The target was PTS fructose transporter subunit IIA from Poribacteria bacterium.

Target sequence: MELSEALNVSRITLDLQSGDKQAAIRELAQLAGDHGPLADVAGYVESVIEREFLLSTGVGRGVAIPHAQSGAATGLSCCLGVSRAGIDFESIDDEPVHIVCMIVAEEGSDAAYLLLLSRISRLFAQRHVRQQVLRAASPEDLLAAIRAAEAADLAD

Starting minibinder: SEEEMEAYLERLKKEMMEALKEEFRGVDVGSEEAKKRIEKYKKLIDETLEEIKKILEKEMAEQ

This is the structural model for those sequences.
């Protein structure tokens, strides 16, 4: 599964309101509850926060990838949020996080979960992808930029 | 810098390894099926990190 297949425009926000990582995780989980496969928002948030305590997903370069497999979720999907102000995710490079890509996964998602995390990591390792996401004027533009980056990777 | 690249790759490896552990939470990891799946996923992680390293090296060379 490509990231663009795990997203849709209703699970993308260009204006994360939250100022800290727990609040950002809750805000994105609410999108998944409103527009996706997440019936138990509070239970899922607990799982992601617990996972985040083990090892922060602020991997550097302004990106965080909060994730957990949980019985509160159905299927495999993503929420993506852009924070203009930046959020402290305790990233290894001490940079604020501006792109939060949360994976919402049911238990036993198998290889699909790890593959999706790997693809997100590879996409956002690319500076031009991060720049296009940050410059997007709408969720539709953001999703189109992700699709274009994925198509370019496959052509290689 | 190369030091920053190595730290980034090491963090990504740790994140993917934690995801791997989560995938097998509550699974009997002693079974032959589980062992084969774990090795397959470790290979996926290593291949992903090599691809990311190439991306970062290319970007450093273009500066």
């Amino acid at each position: 599964m490509e990231l663009s297949e795990a997203l849709n425009v209703s699970r993308i926000t260009l204006d994360l309101q939250s100022g800290d990582k727990q609040a950002a995780i809750r805000e994105l989980a609410q999108l998944a509850g409103d527009h996706g496969p997440l019936a138990d928002v509070a239970g899922y948030v607990e799982s992601v926060i617990e996972r985040e305590f083990l090892l922060s997903t602020g991997v550097g370069r302004g990106v965080a990838i909060p994730h957990a497999q949980s019985g509160a979720a159905t299927g495999l999907s993503c929420c993506l949020g852009v924070s203009r102000a930046g959020i402290d995710f305790e990233s290894i490079d001490d940079e604020p996080v501006h792109i939060v890509c949360m994976i919402v996964a049911e238990e036993g998602s198998d290889a699909a979960y790890l593959l999706l995390l790997s693809r997100i990591s590879r996409l956002f390792a690319q500076r031009h992808v991060r720049q296009q996401v940050l410059r997007a004027a709408s969720p539709e533009d953001l999703l189109a930029a992700i699709r274009a980056a994925e198509a370019a990777d496959l052509a290689d | 810098s190369e030091e920053e690249m190595e730290a980034y790759l090491e963090r990504l490896k740790k994140e993917m390894m934690e995801a791997l552990k989560e995938e097998f939470r509550g699974v009997d990891v002693g079974s032959e099926e589980a062992k084969k799946r774990i090795e397959k996923y470790k290979k996926l992680i290593d291949e992903t990190l090599e691809e990311i390293k190439k991306i970062l090296e290319k970007e450093m060379a273009e500066q």

All structures and binding effects described here were computed, not measured.

## Mutant 1: Leu44Asn

Leu44, on the binder's second helix, lay against the target's helical Leu114 and Leu115. With asparagine there, predicted affinity was far lower than for the starting design, which remained the incumbent. Asn44 only grazed target Leu115 and Ser118. The likely cost was losing hydrophobic packing and leaving a polar amide beside leucine side chains that could not hydrogen-bond to it.

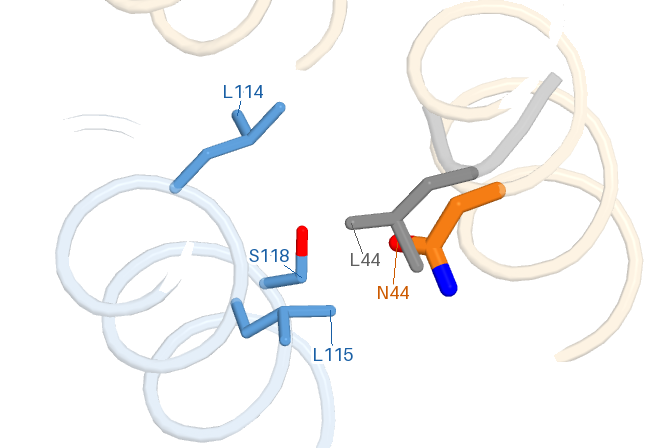
Leu44Asn with target Leu114, Leu115 and Ser118, showing the old side chain in gray, the new in orange and target residues in blue. These views use one predicted model apiece and draw its polar contacts as dashes; the description keeps to bonds found in a majority of the models.

## Mutant 2: Ile55Thr

Further along that helix, Ile55 touched target Arg122 and Gln126. Threonine was predicted to be harmless but no better, and was not kept. It reached only Gln126, and binder Glu51 lost its salt bridge to Arg122. New contacts from binder Thr48 to target Ser118 and Arg122 may have compensated.

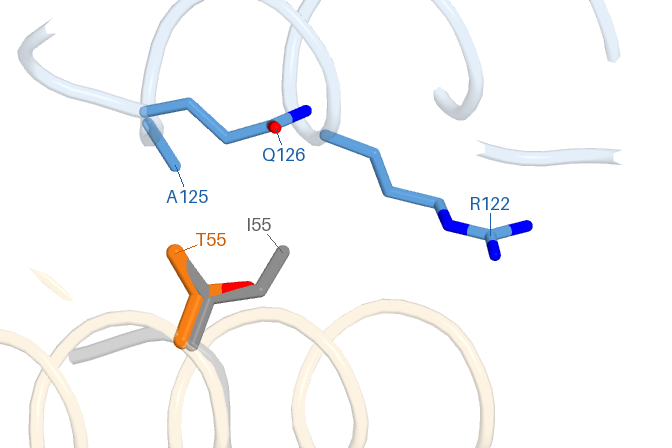
Ile55Thr beside target Arg122, Ala125 and Gln126.

## Mutant 3: Glu23Ser

Glu23, on the binder's first helix, hydrogen-bonded to target Gln69 and the backbone of target Asp110, close to that residue's own negative charge. The serine mutant came out ahead in the prediction and became the incumbent. Ser23 kept the Gln69 bond and still touched Asp110, so the gain probably came from removing charge repulsion with a side chain small enough to fit.

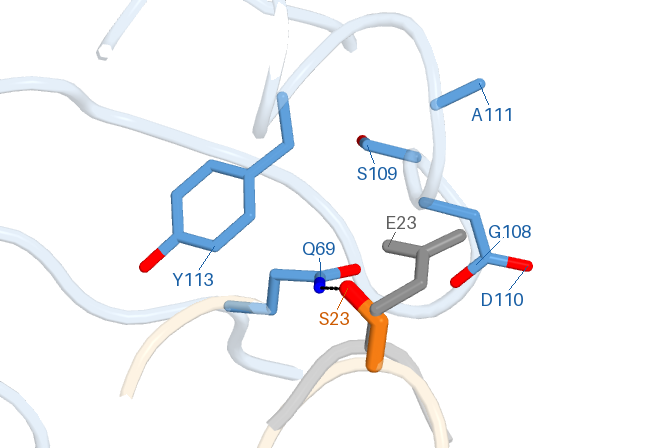
Glu23Ser with target Gln69, Asp110 and their neighbors.

## Mutant 4: Glu15Val

Binder Glu15 formed a salt bridge with target Arg51 and lay across the target's loop residues Leu55, Thr57 and Val59. Valine was predicted to improve binding and was carried forward alongside Ser23. Val15 rested on Thr57 alone, while binder Arg11 gained a hydrogen bond to the target's Gly58 backbone. Stripping water from a carboxylate on this largely nonpolar patch may have cost more than the salt bridge repaid.

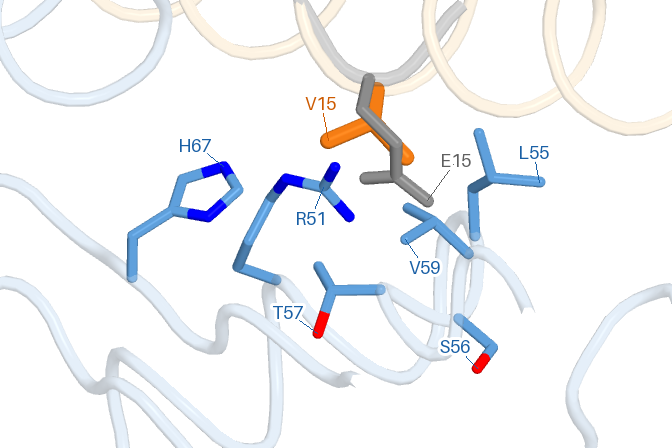
Glu15Val among target Arg51, Leu55, Thr57 and Val59.

## Mutant 5: Met16Leu

In the new incumbent, Met16 leaned on the target's helical Leu117 and Ser118. Leucine left predicted affinity about the same, so methionine stayed. Leu16 held Leu117 but lost Ser118, suggesting that a shorter aliphatic side chain covered enough of this surface.

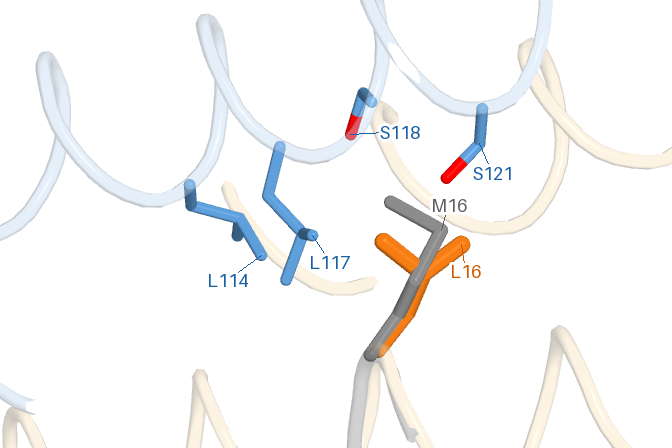
Met16Leu facing target Leu117 and Ser118.

## Mutant 6: Glu18Ile

Binder Glu18 lay against target Arg51 without forming a salt bridge. The isoleucine mutant came out level in the prediction and was set aside. Ile18 kept that contact and added target Leu54 and Leu55; the contacts did not explain why this extra hydrophobic packing brought nothing.

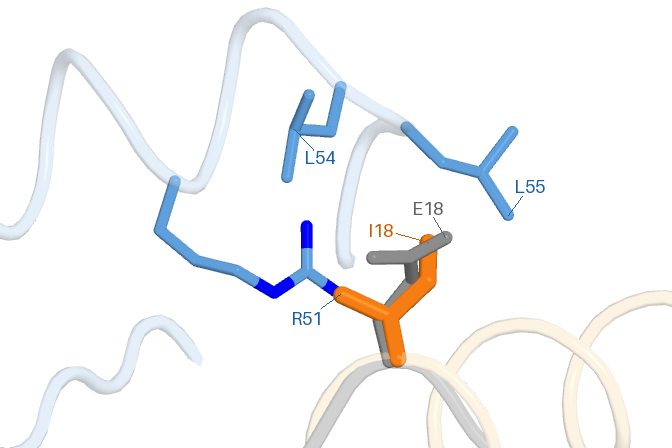
Glu18Ile near target Arg51, Leu54 and Leu55.

## Mutant 7: Leu20Met

Binder Leu20 made only glancing contact with target Leu114. Methionine was predicted to be neutral, and the incumbent stood. Met20 engaged Leu114 no more closely, so the position was probably too peripheral for a conservative edit to matter.

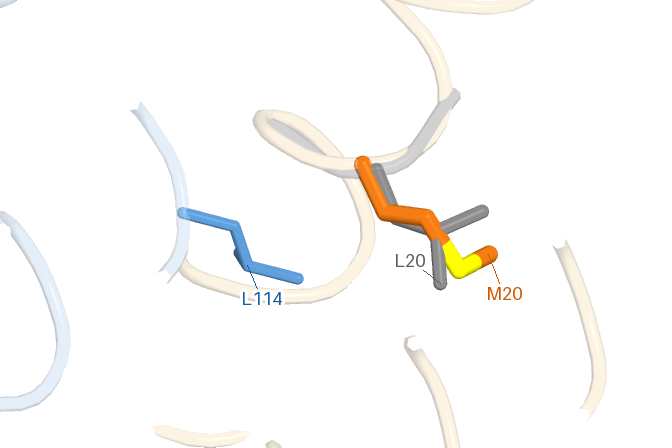
Leu20Met next to target Leu114.

## Mutant 8: Lys14Glu

This edit reversed the charge of binder Lys14, which just brushed target Leu55. Predicted affinity hardly moved, and lysine was retained. Glu14 was equally marginal, suggesting little charge preference here. Binder Arg11 lost its bond to the target's Gly58 backbone at no evident cost.

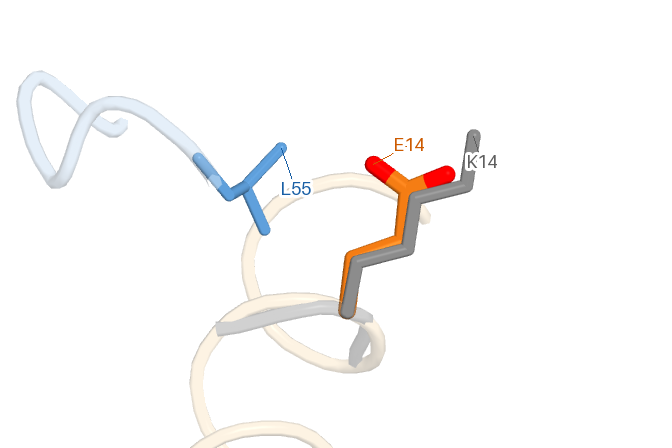
Lys14Glu alongside target Leu55.

## Mutant 9: Leu56Val

Leu56, late in the binder's second helix, skimmed target Arg61 and Ala125. The prediction did not separate valine from the incumbent, which stayed. Val56 sat more closely against Arg61, but this modest rearrangement near the helix end apparently counted for little.

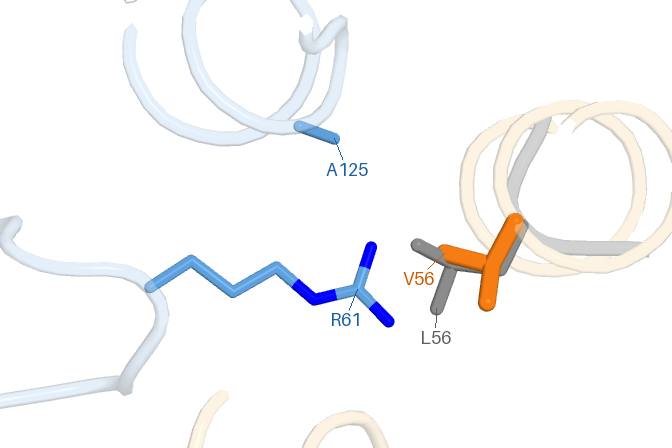
Leu56Val with target Arg61 and Ala125.

## Mutant 10: Tyr41Asp

Binder Tyr41 covered target Ala111 and Leu114 and hydrogen-bonded to the Ala111 backbone. Aspartate was predicted to be harmless, though it was not adopted. Asp41 kept only the Leu114 contact. Binder Met16 now reached that leucine too, perhaps making up for the missing ring.

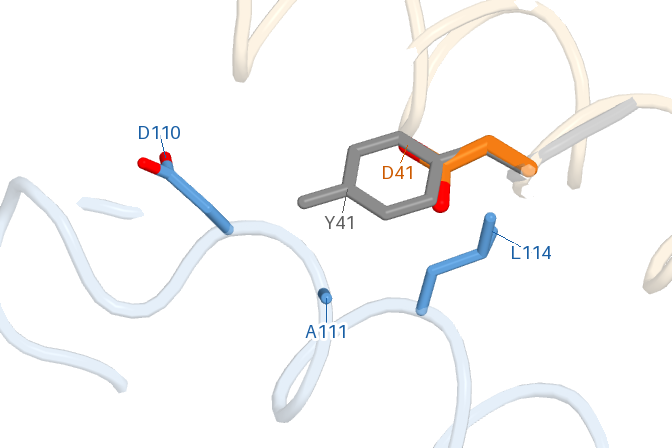
Tyr41Asp beside target Asp110, Ala111 and Leu114.

## Mutant 11: Ser23Tyr

Binder Ser23 hydrogen-bonded to target Gln69 and touched target Asp110. The tyrosine mutant came out behind in the prediction and was dropped. Tyr23 lay on target Ser109 and Asp110 without the Gln69 bond, and binder Glu22 lost its packing against target Ala68 and Tyr113. The ring was probably too bulky for the space between these loops.

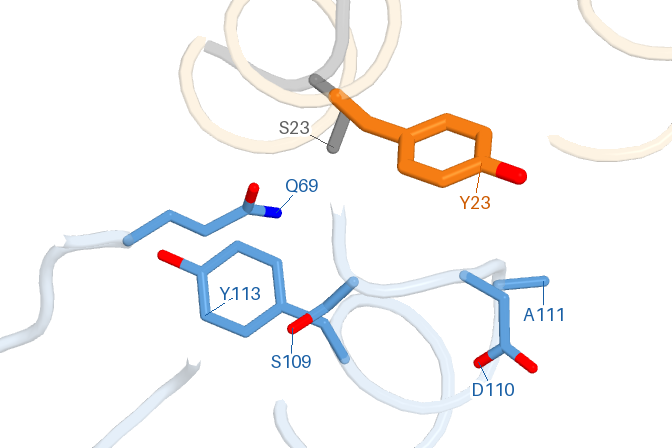
Ser23Tyr among target Gln69, Ser109, Asp110 and Tyr113.

## Mutant 12: Met16His

Histidine replaced binder Met16, the neighbor of target Leu117 and Ser118. Predicted binding was essentially unchanged, as was the incumbent. His16 kept Leu117 and exchanged the Ser118 contact for a hydrogen bond to target Ser121, while binder Ile45 lost touch with target Leu114. Gains and losses plausibly canceled.

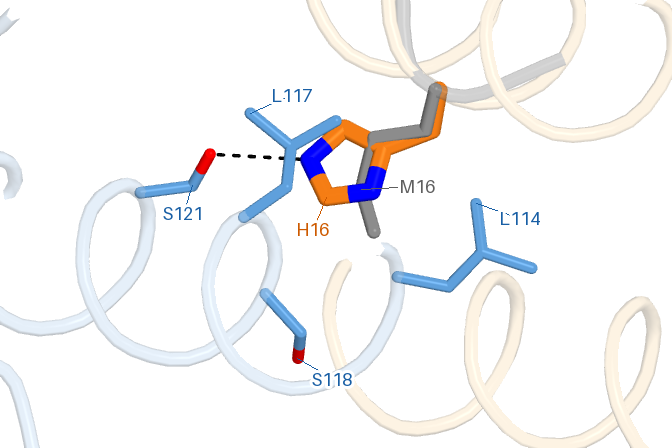
Met16His facing target Leu114, Leu117, Ser118 and Ser121.

## Mutant 13: Ser23Lys

This edit put a positive charge in place of binder Ser23, which bonded to target Gln69 and rested on target Asp110. Lysine was predicted to impair binding, so serine stayed. Lys23 hydrogen-bonded to the target backbone at Ser109 and Asp110 but formed no salt bridge. As with tyrosine, the Gln69 bond disappeared and binder Glu22 lost packing against target Tyr113, suggesting that fit outweighed complementary charge.

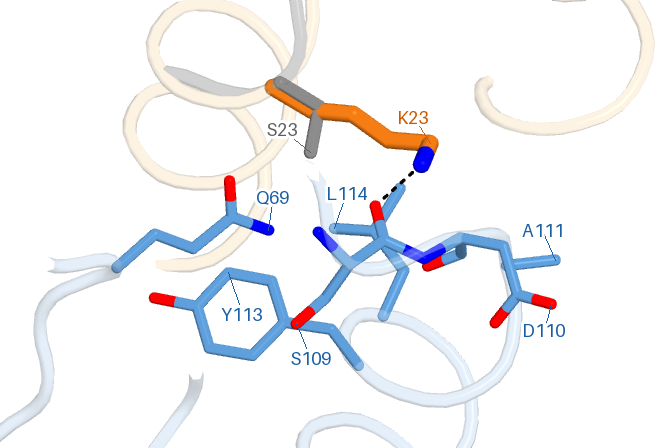
Ser23Lys with target Gln69, Ser109, Asp110 and Tyr113.

## Mutant 14: Val15Ile

Binder Val15 sat on target Thr57. Isoleucine gave much the same predicted affinity and was not carried forward. It also reached target Leu55, but binder Arg11 lost its hold on the target's Ser56 backbone and Val59, so the extra carbon seemed merely to trade contacts.

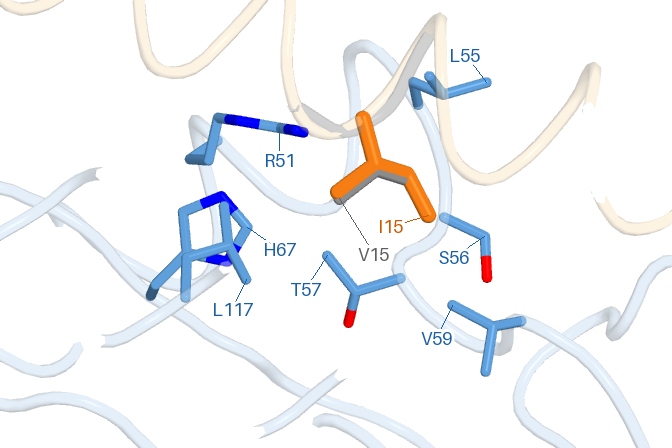
Val15Ile near target Leu55, Ser56, Thr57 and Val59.

## Mutant 15: Ala7Lys

Binder Ala7 lay just within reach of target Ile92. Lysine made no real difference to predicted binding, and alanine remained. Lys7 likewise only grazed Ile92, presumably leaving its charge in solvent.

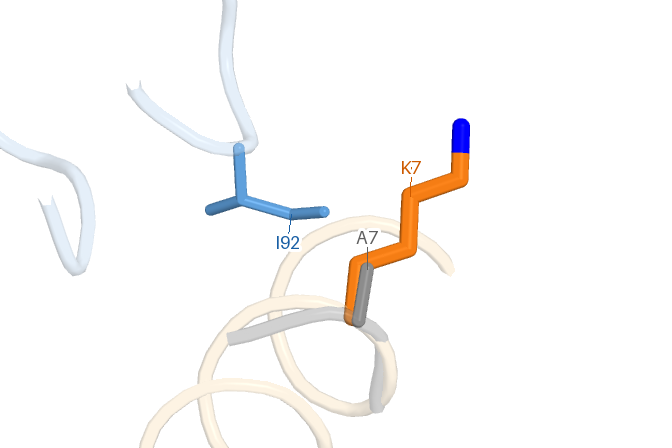
Ala7Lys next to target Ile92.

## Mutant 16: Arg11Lys

Binder Arg11 stretched over target Leu55, Val59 and Ile92, hydrogen-bonding to the target backbone at Ser56 and Gly58. The lysine mutant tied with the incumbent in the prediction and did not replace it. Lys11 kept Ser56, Val59 and Ile92, suggesting that either long, positively charged side chain could serve.

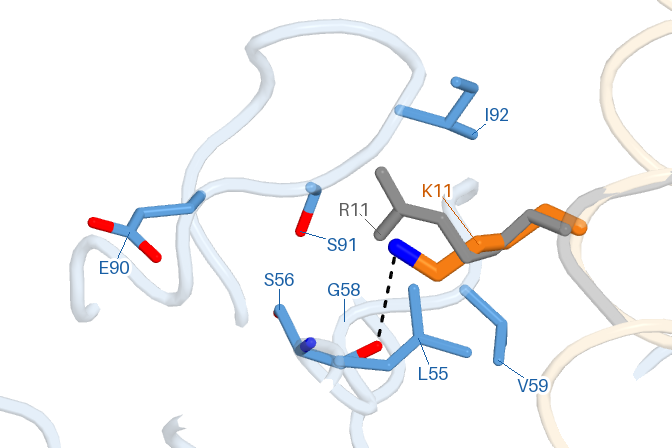
Arg11Lys among target Leu55, Ser56, Gly58, Val59 and Ile92.

## Mutant 17: Leu12Tyr

Binder Leu12 contacted target Ser121. Tyrosine was predicted to be neither helpful nor harmful, and was left out. Tyr12 added target Val59, while binder Tyr8 gave up that valine for target Ile92 and Asp93. One ring apparently took over from another with no net gain.

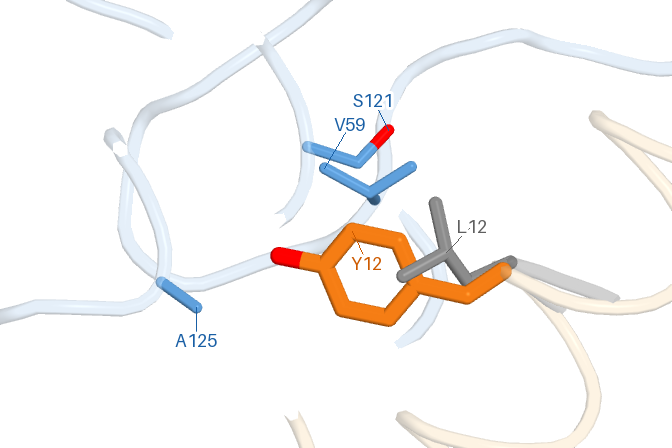
Leu12Tyr with target Val59, Ser121 and Ala125.

## Mutant 18: Met16Tyr

Binder Met16, set against target Leu117 and Ser118, became tyrosine. Predicted affinity was lower, and the edit was discarded. Tyr16 kept both contacts and hydrogen-bonded to target Ser121, so the contacts alone did not explain the drop. Since leucine and histidine were tolerated, the larger ring may have crowded the target helix.

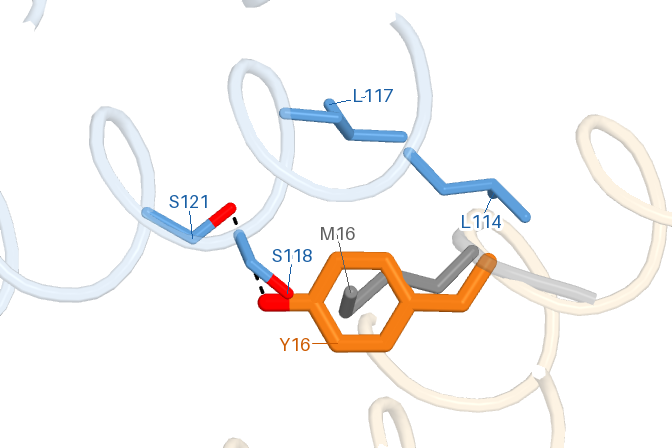
Met16Tyr facing target Leu117, Ser118 and Ser121.

## The resulting design

The best design was mutant 4, carrying Glu15Val/Glu23Ser. Its predicted affinity was higher than the starting design's, and its interface was modelled with confidence.

Final sequence: SEEEMEAYLERLKKVMMEALKESFRGVDVGSEEAKKRIEKYKKLIDETLEEIKKILEKEMAEQ

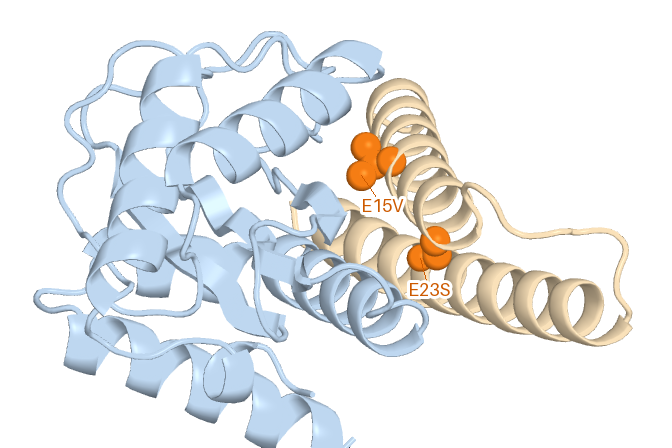
The final complex, with the target pale blue, the binder pale orange and its Val15 and Ser23 side chains as orange spheres.

## What the predictions favored

The clearest preference was for a hydrophobic side chain at binder position 44, against target Leu114 and Leu115. Binder position 23 favored a small, neutral residue able to hydrogen-bond to target Gln69. At binder position 15, valine or isoleucine suited the target loop around Thr57, even at the price of a salt bridge. Binder position 16 accepted medium-sized side chains against target Leu117, and position 11 took arginine or lysine.

Binder Tyr8, Glu22, Arg37, Ile45, Thr48, Glu51, Ile52 and Glu59 also formed the modelled interface, with Arg37, Glu51 and Glu59 making salt bridges to target Asp110, Arg122 and Arg61, respectively. None was edited, so their importance remained untested.

The predictions argued against asparagine at binder position 44, glutamate at 15 or 23, long or bulky residues at 23, and tyrosine at 16. Added contacts alone did not reliably raise predicted affinity; both gains came from replacing a glutamate that appeared ill suited to its surroundings.